# A helical minibinder on a PepSY-like protein

The surface covered by this binder spans several strands, a short helix and nearby loops, and mixes hydrophobic side chains with charged ones. It belongs to a beta-lactamase-inhibitor-like, PepSY-like protein from Flavobacteriaceae, possibly represented here by a single domain.

Target: MKSRFIFVILISSLICPYSLSQTKNEKEQRIKISKFPEAVQNVIGDLPKNCKRLKFYKETDGDKKSYEVKFKYLKHYYSIEFSEDGLLEDVEVITKFNKIDDSIKHQIKAYYNQSFKKHKFIKIQKQYVYNSRLNTNTFINNTIKQPNTTSANYEIIAEVTTDKKRDIREFTFNSKGKFLSSRILNPTSYEHVLY

Starting binder, 88 residues: MSDAENEALMQELLGVPEDEDADRLHRALFQRLFRGNSIDRGQRLGKELIRRIQADPDMSPDTKRDLIVIVLQVFNEAVDDDDSDDDD

In silico complex, binder last:
């Protein structure tokens, strides 16, 4: 009895810990660019001149603090996130499910159909995770100017239904559509899902 | 959209019956938030809608969730469909 109960808890922790122990509690606050670390200000200053609607945020997600720049470039809406130390973390772009390559779409759909009774997509982004092999400006420019040549993760916000429980989660899939992780959104974060 | 128009929209959306057709709400919300409005204004109105839905003491939790999902979906569709040239 106790060993089988422990096994069920451990399996639930493997499958469900991201939903129980990892809650997305994102909050964004507009700030002036002068409040960013100097290195981040320099990166922003080197963005293409035709980046429009630049907006600057301080972001918290539980104990994690970060800086975020949002802008429109060539009809796409981008977000760039930096650690609280000013290190580039990723670039994200809003997209649609129907624009995802078919093999990747199939893998993502298979995950949702196997894991939940129902799902409704709310927001889909491609996430380009920074690595230190390129300098920051080169990585950003390659990403926003030639996005199809760079592999990306997919971050999907979706409402999902299990037996009798509904919640909103953020899901991360790798560049091949394999599920990596998810976090349940705290209701206080719902308004921050809006770009 | 004027402040009075925004308040009227908020009161209309908050008064929607729980059995209202979701597709009809989706179309109405899209028209009211983004017809003649910028993405930035639509974002501010959408955030205010979500705050008021969450604070409504008379709305069931299931209705709150359904309305919030619609607001979020409408906004994401508007942002993704924004082909406007800001290069003027």
């Amino acid at each position: 009895m106790k060993s089988r109960f422990i096994f069920v808890i451990l399996i639930s922790s493997l499958i469900c810990p991201y939903s129980l122990s990892q809650t997305k509690n994102e909050k964004e606050q507009r700030i002036k660019i002068s409040k960013f670390p100097e290195a981040v200000q320099n990166v922003i200053g080197d963005l293409p001149k035709n980046c429009k609607r630049l907006k600057f945020y301080k972001e918290t997600d539980g104990d994690k603090k970060s800086y975020e720049v949002k802008f429109k470039y060539l009809k796409h809406y981008y977000s760039i996130e930096f650690s609280e130390d000013g290190l580039l973390e990723d670039v994200e772009v809003i997209t649609k499910f129907n624009k995802i390559d078919d093999s990747i779409k199939h893998q993502i759909k298979a995950y949702y159909n196997q894991s939940f009774k129902k799902h409704k997509f709310i927001k889909i982004q491609k996430q380009y995770v920074y690595n230190s092999r390129l300098n920051t400006n080169t990585f950003i420019n390659n990403t926003i100017k030639q996005p199809n040549t760079t592999s990306a993760n997919y971050e999907i916000i979706a409402e999902v239904t299990t037996d009798k429980k509904r919640d909103i989660r953020e899901f991360t899939f790798n560049s091949k559509g394999k599920f990596l992780s998810s976090r349940i959104l705290n209701p206080t974060s719902y308004e921050h899902v809006l770009y | 959209m004027s402040d009075a128009e925004n308040e009227a929209l908020m009161q209309e959306l908050l008064g929607v019956p729980e059995d209202e057709d979701a597709d009809r709400l989706h179309r109405a919300l899209f028209q009211r938030l983004f017809r003649g409005n910028s993405i930035d204004r639509g974002q501010r109105l959408g955030k205010e809608l979500i705050r008021r839905i969450q604070a409504d003491p008379d709305m069931s939790p299931d209705t709150k969730r359904d309305l919030i999902v619609i607001v979020l979906q409408v906004f994401n569709e508007a942002v993704d469909d924004d082909d406007s040239d800001d290069d003027d």

All structures and changes in binding described here are computed, not measured. Each variant is made from the best design so far, the incumbent, and compared with it. Substitutions carry forward only when a variant becomes the incumbent.

## 1. Gly46→Leu and Ser84→Tyr

Binder Gly46, in helix 3, grazes target Leu194, while the backbone of Ser84, in the C-terminal tail, hydrogen-bonds to target Lys72. Relative to the incumbent, the pair leaves the predicted association about the same. Leu46 and Tyr84 only brush those partners, so the added bulk apparently finds little to fill.

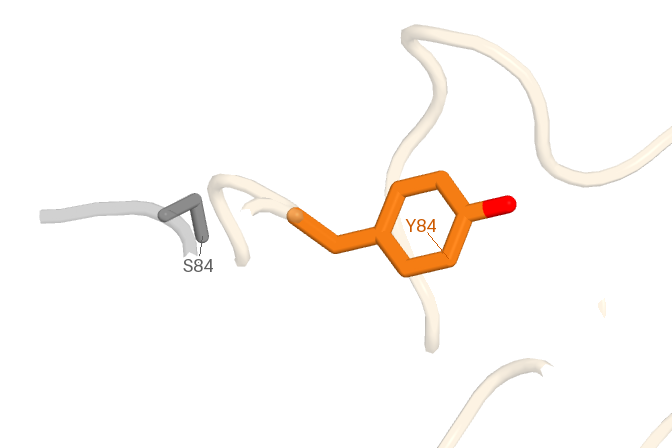
Ser84→Tyr, with the old binder overlaid on the new pose, the old side chain gray and the new orange; target residues, blue elsewhere, are too distant to draw. Here and below, any dashes link polar atoms that lie close in one sampled model; the text follows the consensus of the predictions, so the two can differ.

## 2. Arg51→Tyr

In helix 3, Arg51 lies against target Glu191 and forms a salt bridge with it. With tyrosine in place, the target is predicted to be engaged about as well as by the incumbent. Tyr51 makes no lasting contact, suggesting that the bridge is dispensable.

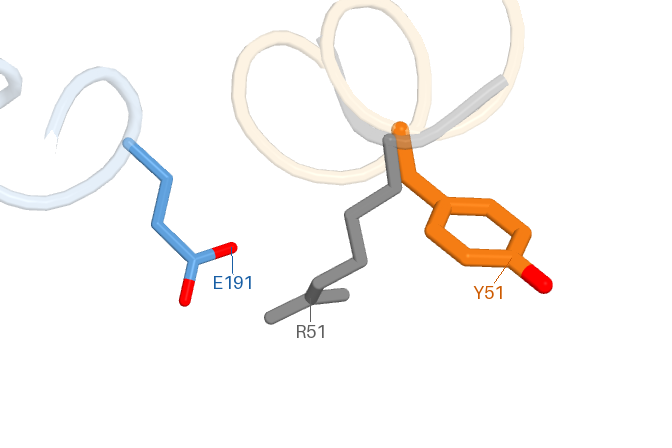
Arg51→Tyr beside target Glu191.

## 3. Asp82→Tyr

Tail residue Asp82 forms salt bridges with target Arg53 and Lys72, and rests on and hydrogen-bonds to target Tyr77. If it becomes tyrosine, binding is expected to be comparable. Tyr82 loses these contacts, but binder Asp83 pairs with Lys72, so neighboring acids may stand in for one another.

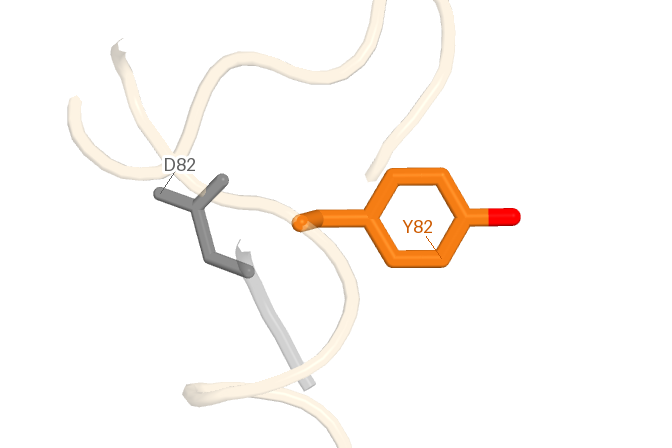
Asp82→Tyr, with the old binder overlaid on the new pose.

## 4. Gln54→Leu

Gln54, in helix 3, hydrogen-bonds to the backbone of target Pro187. Leucine strengthens the predicted association, and this variant becomes the incumbent. Leu54 nestles against target Pro187 and Tyr190. In this setting, covering their rings may be worth more than a hydrogen bond that water can also supply.

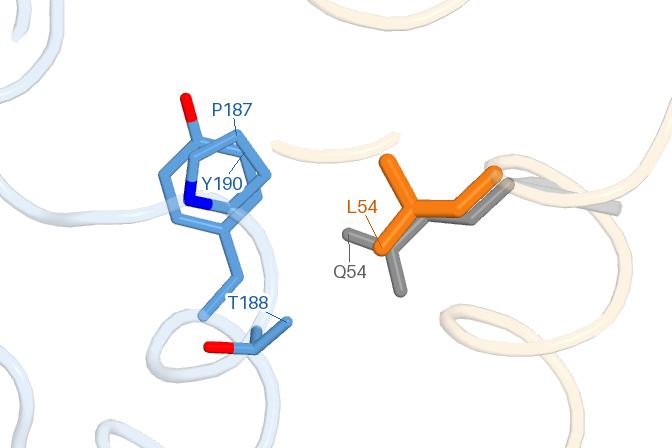
Gln54→Leu with target Pro187, Thr188 and Tyr190.

## 5. Arg51→Lys and Asp87→Glu

Binder Arg51 pairs with target Glu191, and tail residue Asp87 skims target Lys52. With both substitutions, modelled engagement roughly matches the incumbent's. Lys51 scarcely reaches Glu191, and Glu87 has no steady partner. Neither original contact seems to contribute much.

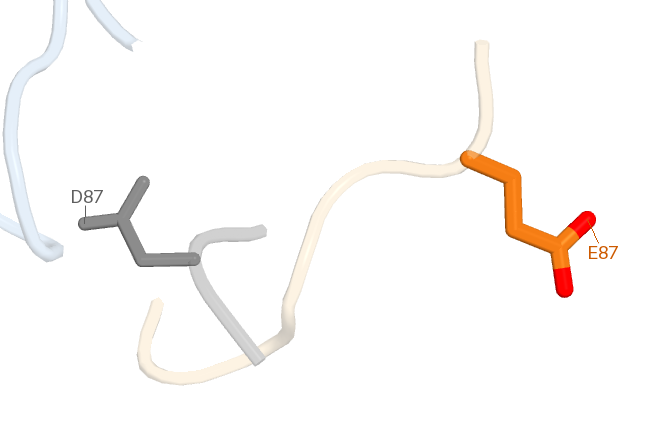
Asp87→Glu, with the old binder overlaid on the new pose.

## 6. Leu72→Gln

Leu72, in helix 4, sits against target Ile122, Val193 and Leu194. If it becomes glutamine, binding is expected to be far poorer. Gln72 keeps these neighbors and adds a hydrogen bond to the backbone of target Tyr190. Stripping water from an amide among hydrocarbons plausibly carries a cost that this particular design cannot absorb.

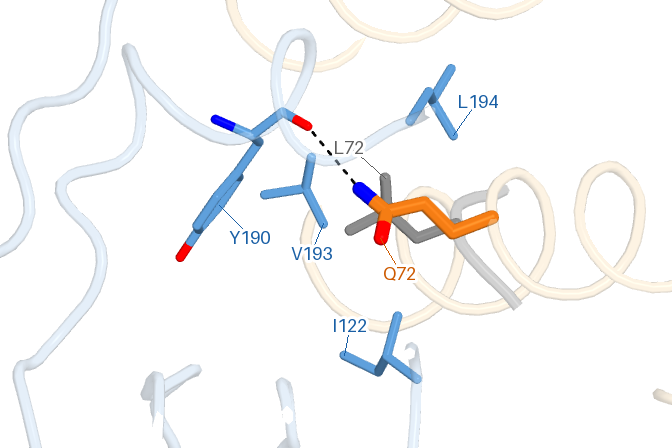
Leu72→Gln among target Ile122, Tyr190, Val193 and Leu194.

## 7. Lys47→Arg and Ile50→Lys

Both helix 3 residues lean on target Glu191 and Leu194, and Ile50 also meets target Tyr190. With these substitutions, the target is predicted to be engaged far worse than by the incumbent. Arg47 and Lys50 make only glancing contact, while binder Arg51 loses Glu191 and binder Leu54 leaves target Pro187. A charge on the hydrophobic patch is a likely cause, but neither substitution is tested alone.

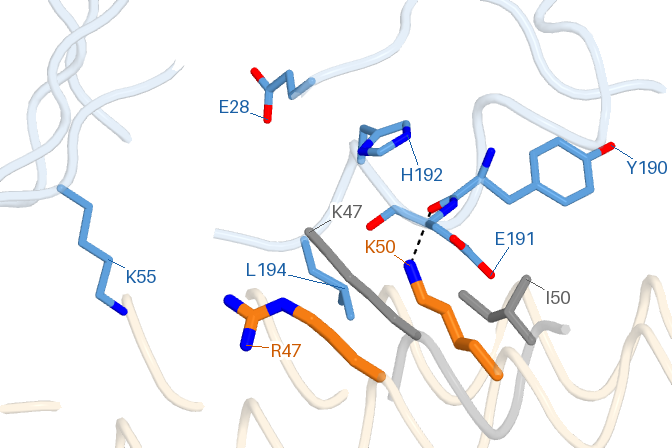
Ile50→Lys and Lys47→Arg with target residues including Tyr190, Glu191 and Leu194.

## 8. Ser84→Asp

In the tail, Ser84 hydrogen-bonds through its backbone to target Lys72. If it becomes aspartate, predicted binding is comparable. Asp84 instead forms a salt bridge with target Lys52, apparently an even exchange of polar contacts.

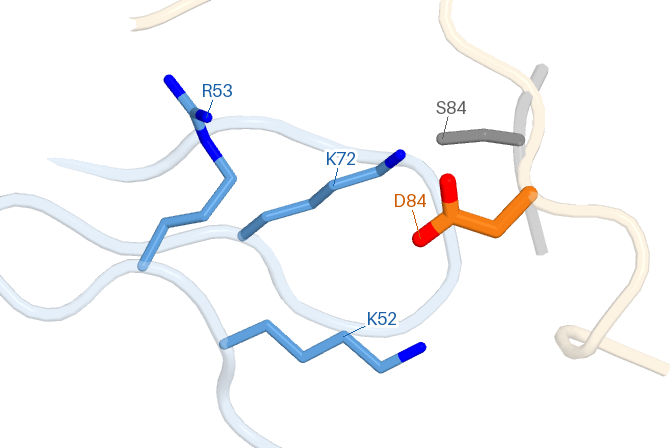
Ser84→Asp with target Lys52, Arg53 and Lys72.

## 9. Arg65→Met and Asp80→Ser

In helix 4, Arg65 presses against the like-charged target Arg166, and Asp80 rests on target Lys96. Together the substitutions strengthen the predicted association, and both join Leu54 in the new incumbent.

Met65 lies along target Glu159, Arg166, Asp167 and Ile168, and Ser80 stays on Lys96. The backbone of binder Asp62 gains a hydrogen bond to Arg166. Relief of charge repulsion is a plausible explanation, although the comparison cannot divide the credit between the substitutions.

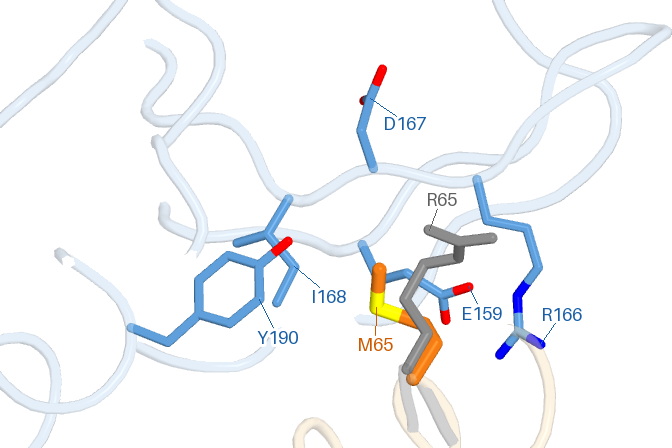
Arg65→Met with target Glu159, Arg166, Asp167, Ile168 and Tyr190.

## 10. Asp40→Ser

Asp40, in helix 3, forms a salt bridge with target Lys55. With serine in place, the target is modelled as engaged about equally well. Ser40 hydrogen-bonds to the same lysine, which may be all this site needs.

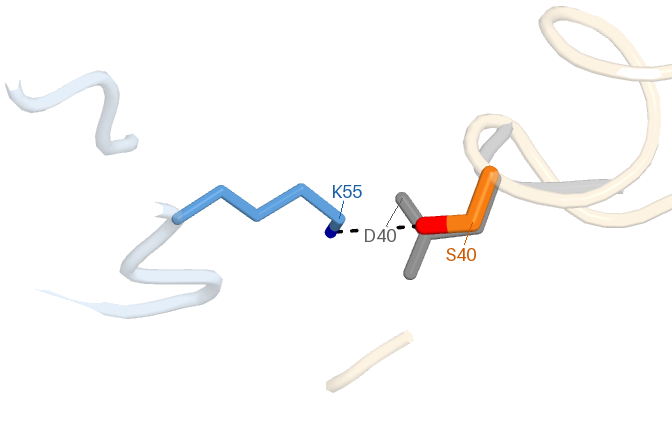
Asp40→Ser beside target Lys55.

## 11. Val71→Ile and Phe75→Thr

In helix 4, Val71 brushes target Leu194, while Phe75 covers both it and target Tyr195. If both substitutions are made, binding is expected to be comparable. Ile71 has no persistent contact, and Thr75 retains only Leu194. Contacts along binder helix 3 also shift, but the aromatic ring appears inessential.

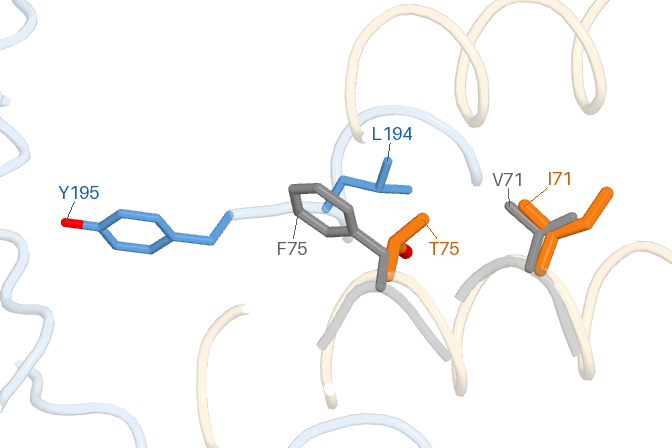
Phe75→Thr and Val71→Ile with target Leu194 and Tyr195.

## 12. Asp86→Thr

Tail residue Asp86 makes a salt bridge with target Lys72. Relative to the incumbent, threonine leaves the computed association essentially unaltered. Thr86 finds no regular partner, perhaps a cheap loss because other tail residues also reach Lys72.

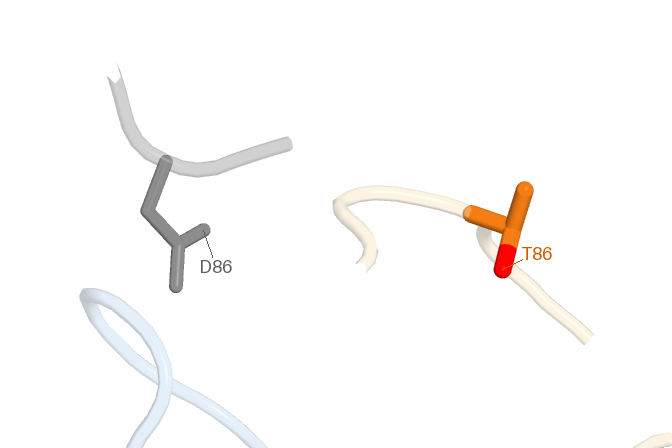
Asp86→Thr, with the old binder overlaid on the new pose.

## 13. Phe75→His and Ser84→Asp

Binder Phe75 contacts target Leu194 and Tyr195, and binder Ser84 hydrogen-bonds to target Lys72 through backbone and side chain. With both replaced, predicted engagement is about as good as the incumbent's. His75 keeps Leu194 alone, and Asp84 has no stable contact this time. New packing elsewhere, including binder Gln43 against Tyr195, may compensate.

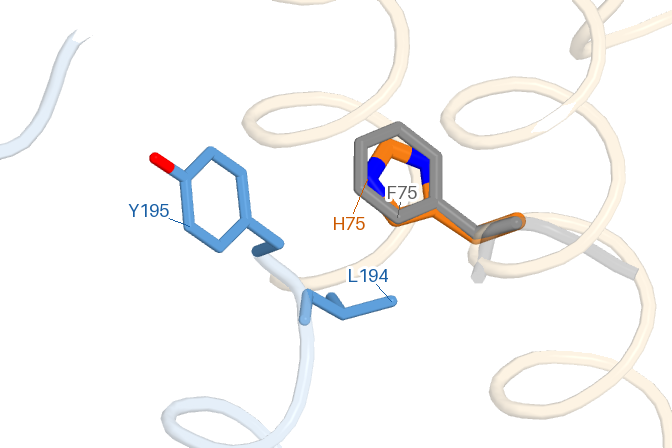
Phe75→His with target Leu194 and Tyr195.

## 14. Leu72→Gln and Ser80→Leu

In helix 4, Leu72 meets target Ile122, Val193 and Leu194, while Ser80 touches target Lys96. If both substitutions are made, binding is expected to be comparable.

Gln72 again keeps its neighbors and bonds to the backbone of target Tyr190, while Leu80 spreads across target Ile94, Thr95 and Lys96. This wider packing may offset the large penalty seen in variant 6. The background now includes Met65 as well, however, so the tolerance cannot be assigned to Leu80 alone.

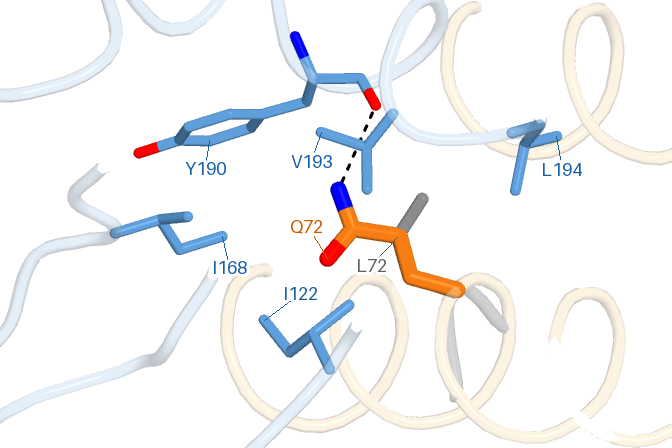
Leu72→Gln among target Ile122, Ile168, Tyr190, Val193 and Leu194.

## 15. Ser84→Asn and Asp85→Ala

In the tail, Ser84 hydrogen-bonds to target Lys72 and Asp85 just reaches target Lys52. The pair makes little difference to the predicted association. Asn84 grazes Lys72, Ala85 holds no contact, and binder Asp86 loses its salt bridge, consistent with a loosely attached tail.

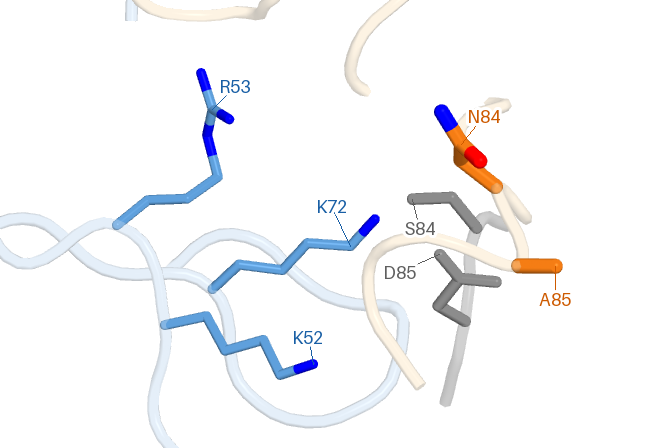
Ser84→Asn and Asp85→Ala with target Lys52, Arg53 and Lys72.

## 16. Gln43→Glu and Asn76→Thr

Gln43, in helix 3, hydrogen-bonds to the backbone of target Leu194 and Tyr195, and Asn76, in helix 4, rests on target Lys123. With both substitutions, modelled engagement stays near the incumbent's. Glu43 switches to a salt bridge with target Lys55. Thr76 keeps Lys123, touches target Ile122 and hydrogen-bonds to its backbone. Gains and losses may cancel.

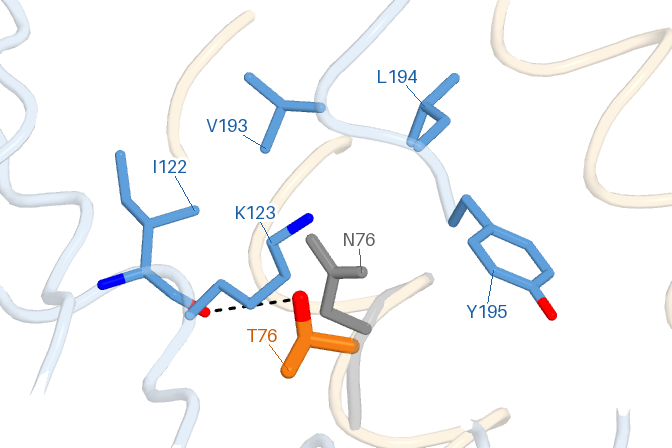
Asn76→Thr with target Ile122, Lys123, Val193, Leu194 and Tyr195.

## 17. Met65→Gln

Met65, in helix 4, contacts target Glu159, Arg166, Asp167 and Ile168. If it becomes glutamine, predicted binding is comparable. Gln65 hydrogen-bonds to Glu159 and lies against Arg166. Both side chains are neutral, suggesting that avoiding positive charge matters more here than methionine's particular fit.

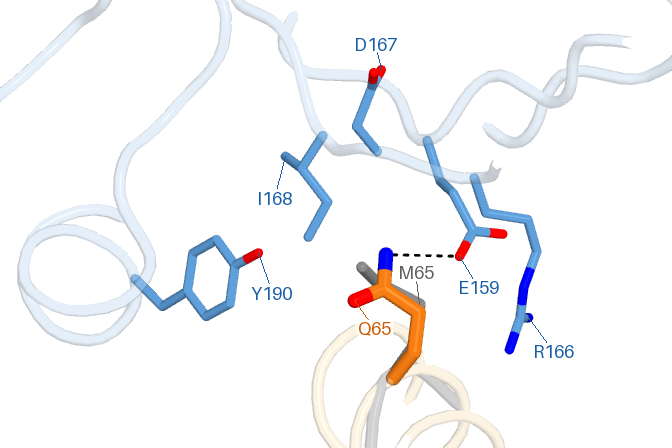
Met65→Gln with target Glu159, Arg166, Asp167, Ile168 and Tyr190.

## 18. Leu54→Gln and Phe75→His

Binder Leu54 covers target Pro187 and Tyr190, and binder Phe75 covers target Leu194 and Tyr195. Relative to the incumbent, the pair leaves the predicted association about the same. Gln54 regains its hydrogen bond to the Pro187 backbone, and His75 retains only Leu194.

Reversing the substitution of variant 4 thus shows no clear cost in this company. Binder Gln43 now lies against Tyr195 and binder Asn76 bonds to the backbone of target Val193, which may compensate, but the contacts do not settle the matter.

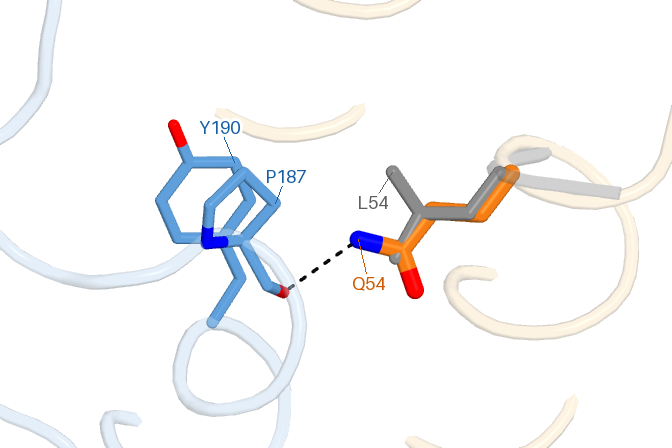
Leu54→Gln with target Pro187 and Tyr190.

## The final design and what the target favors

The best design overall is variant 9, which carries Gln54→Leu, Arg65→Met and Asp80→Ser. It is predicted to bind better than the starting design, and its interface is modelled with confidence.

Final binder: MSDAENEALMQELLGVPEDEDADRLHRALFQRLFRGNSIDRGQRLGKELIRRILADPDMSPDTKMDLIVIVLQVFNEAVSDDDSDDDD

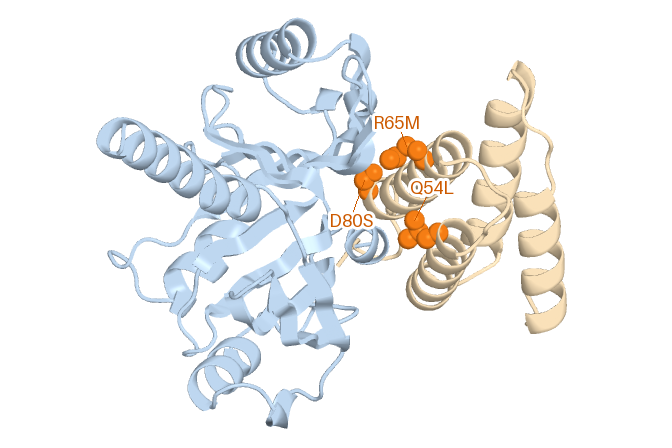
The final complex, with the target pale blue, the binder pale orange and side chains that differ from the start as orange spheres.

The predictions favor a hydrophobic face on binder helices 3 and 4, laid over the target's C-terminal helix and Ile122. Binder Ile50 and Leu72 appear to carry this interface, with Ile68 and Val69 as untested neighbors. Leucine at binder position 54 extends it over target Pro187 and Tyr190, though its advantage seems to depend on context. Beside target Arg166, the favored designs have a neutral residue at binder position 65, either methionine or glutamine, accompanied by serine at 80.

The rim is more permissive. Binder position 75 accepts threonine or histidine in the combinations tried, and individual salt bridges from positions 40 and 51 or the acidic tail can be lost with little predicted effect.

The predictions argue against combining lysine at binder position 50 with arginine at 47, and against glutamine at 72 without compensation elsewhere. They favor keeping the center nonpolar, even where a polar side chain would add a hydrogen bond.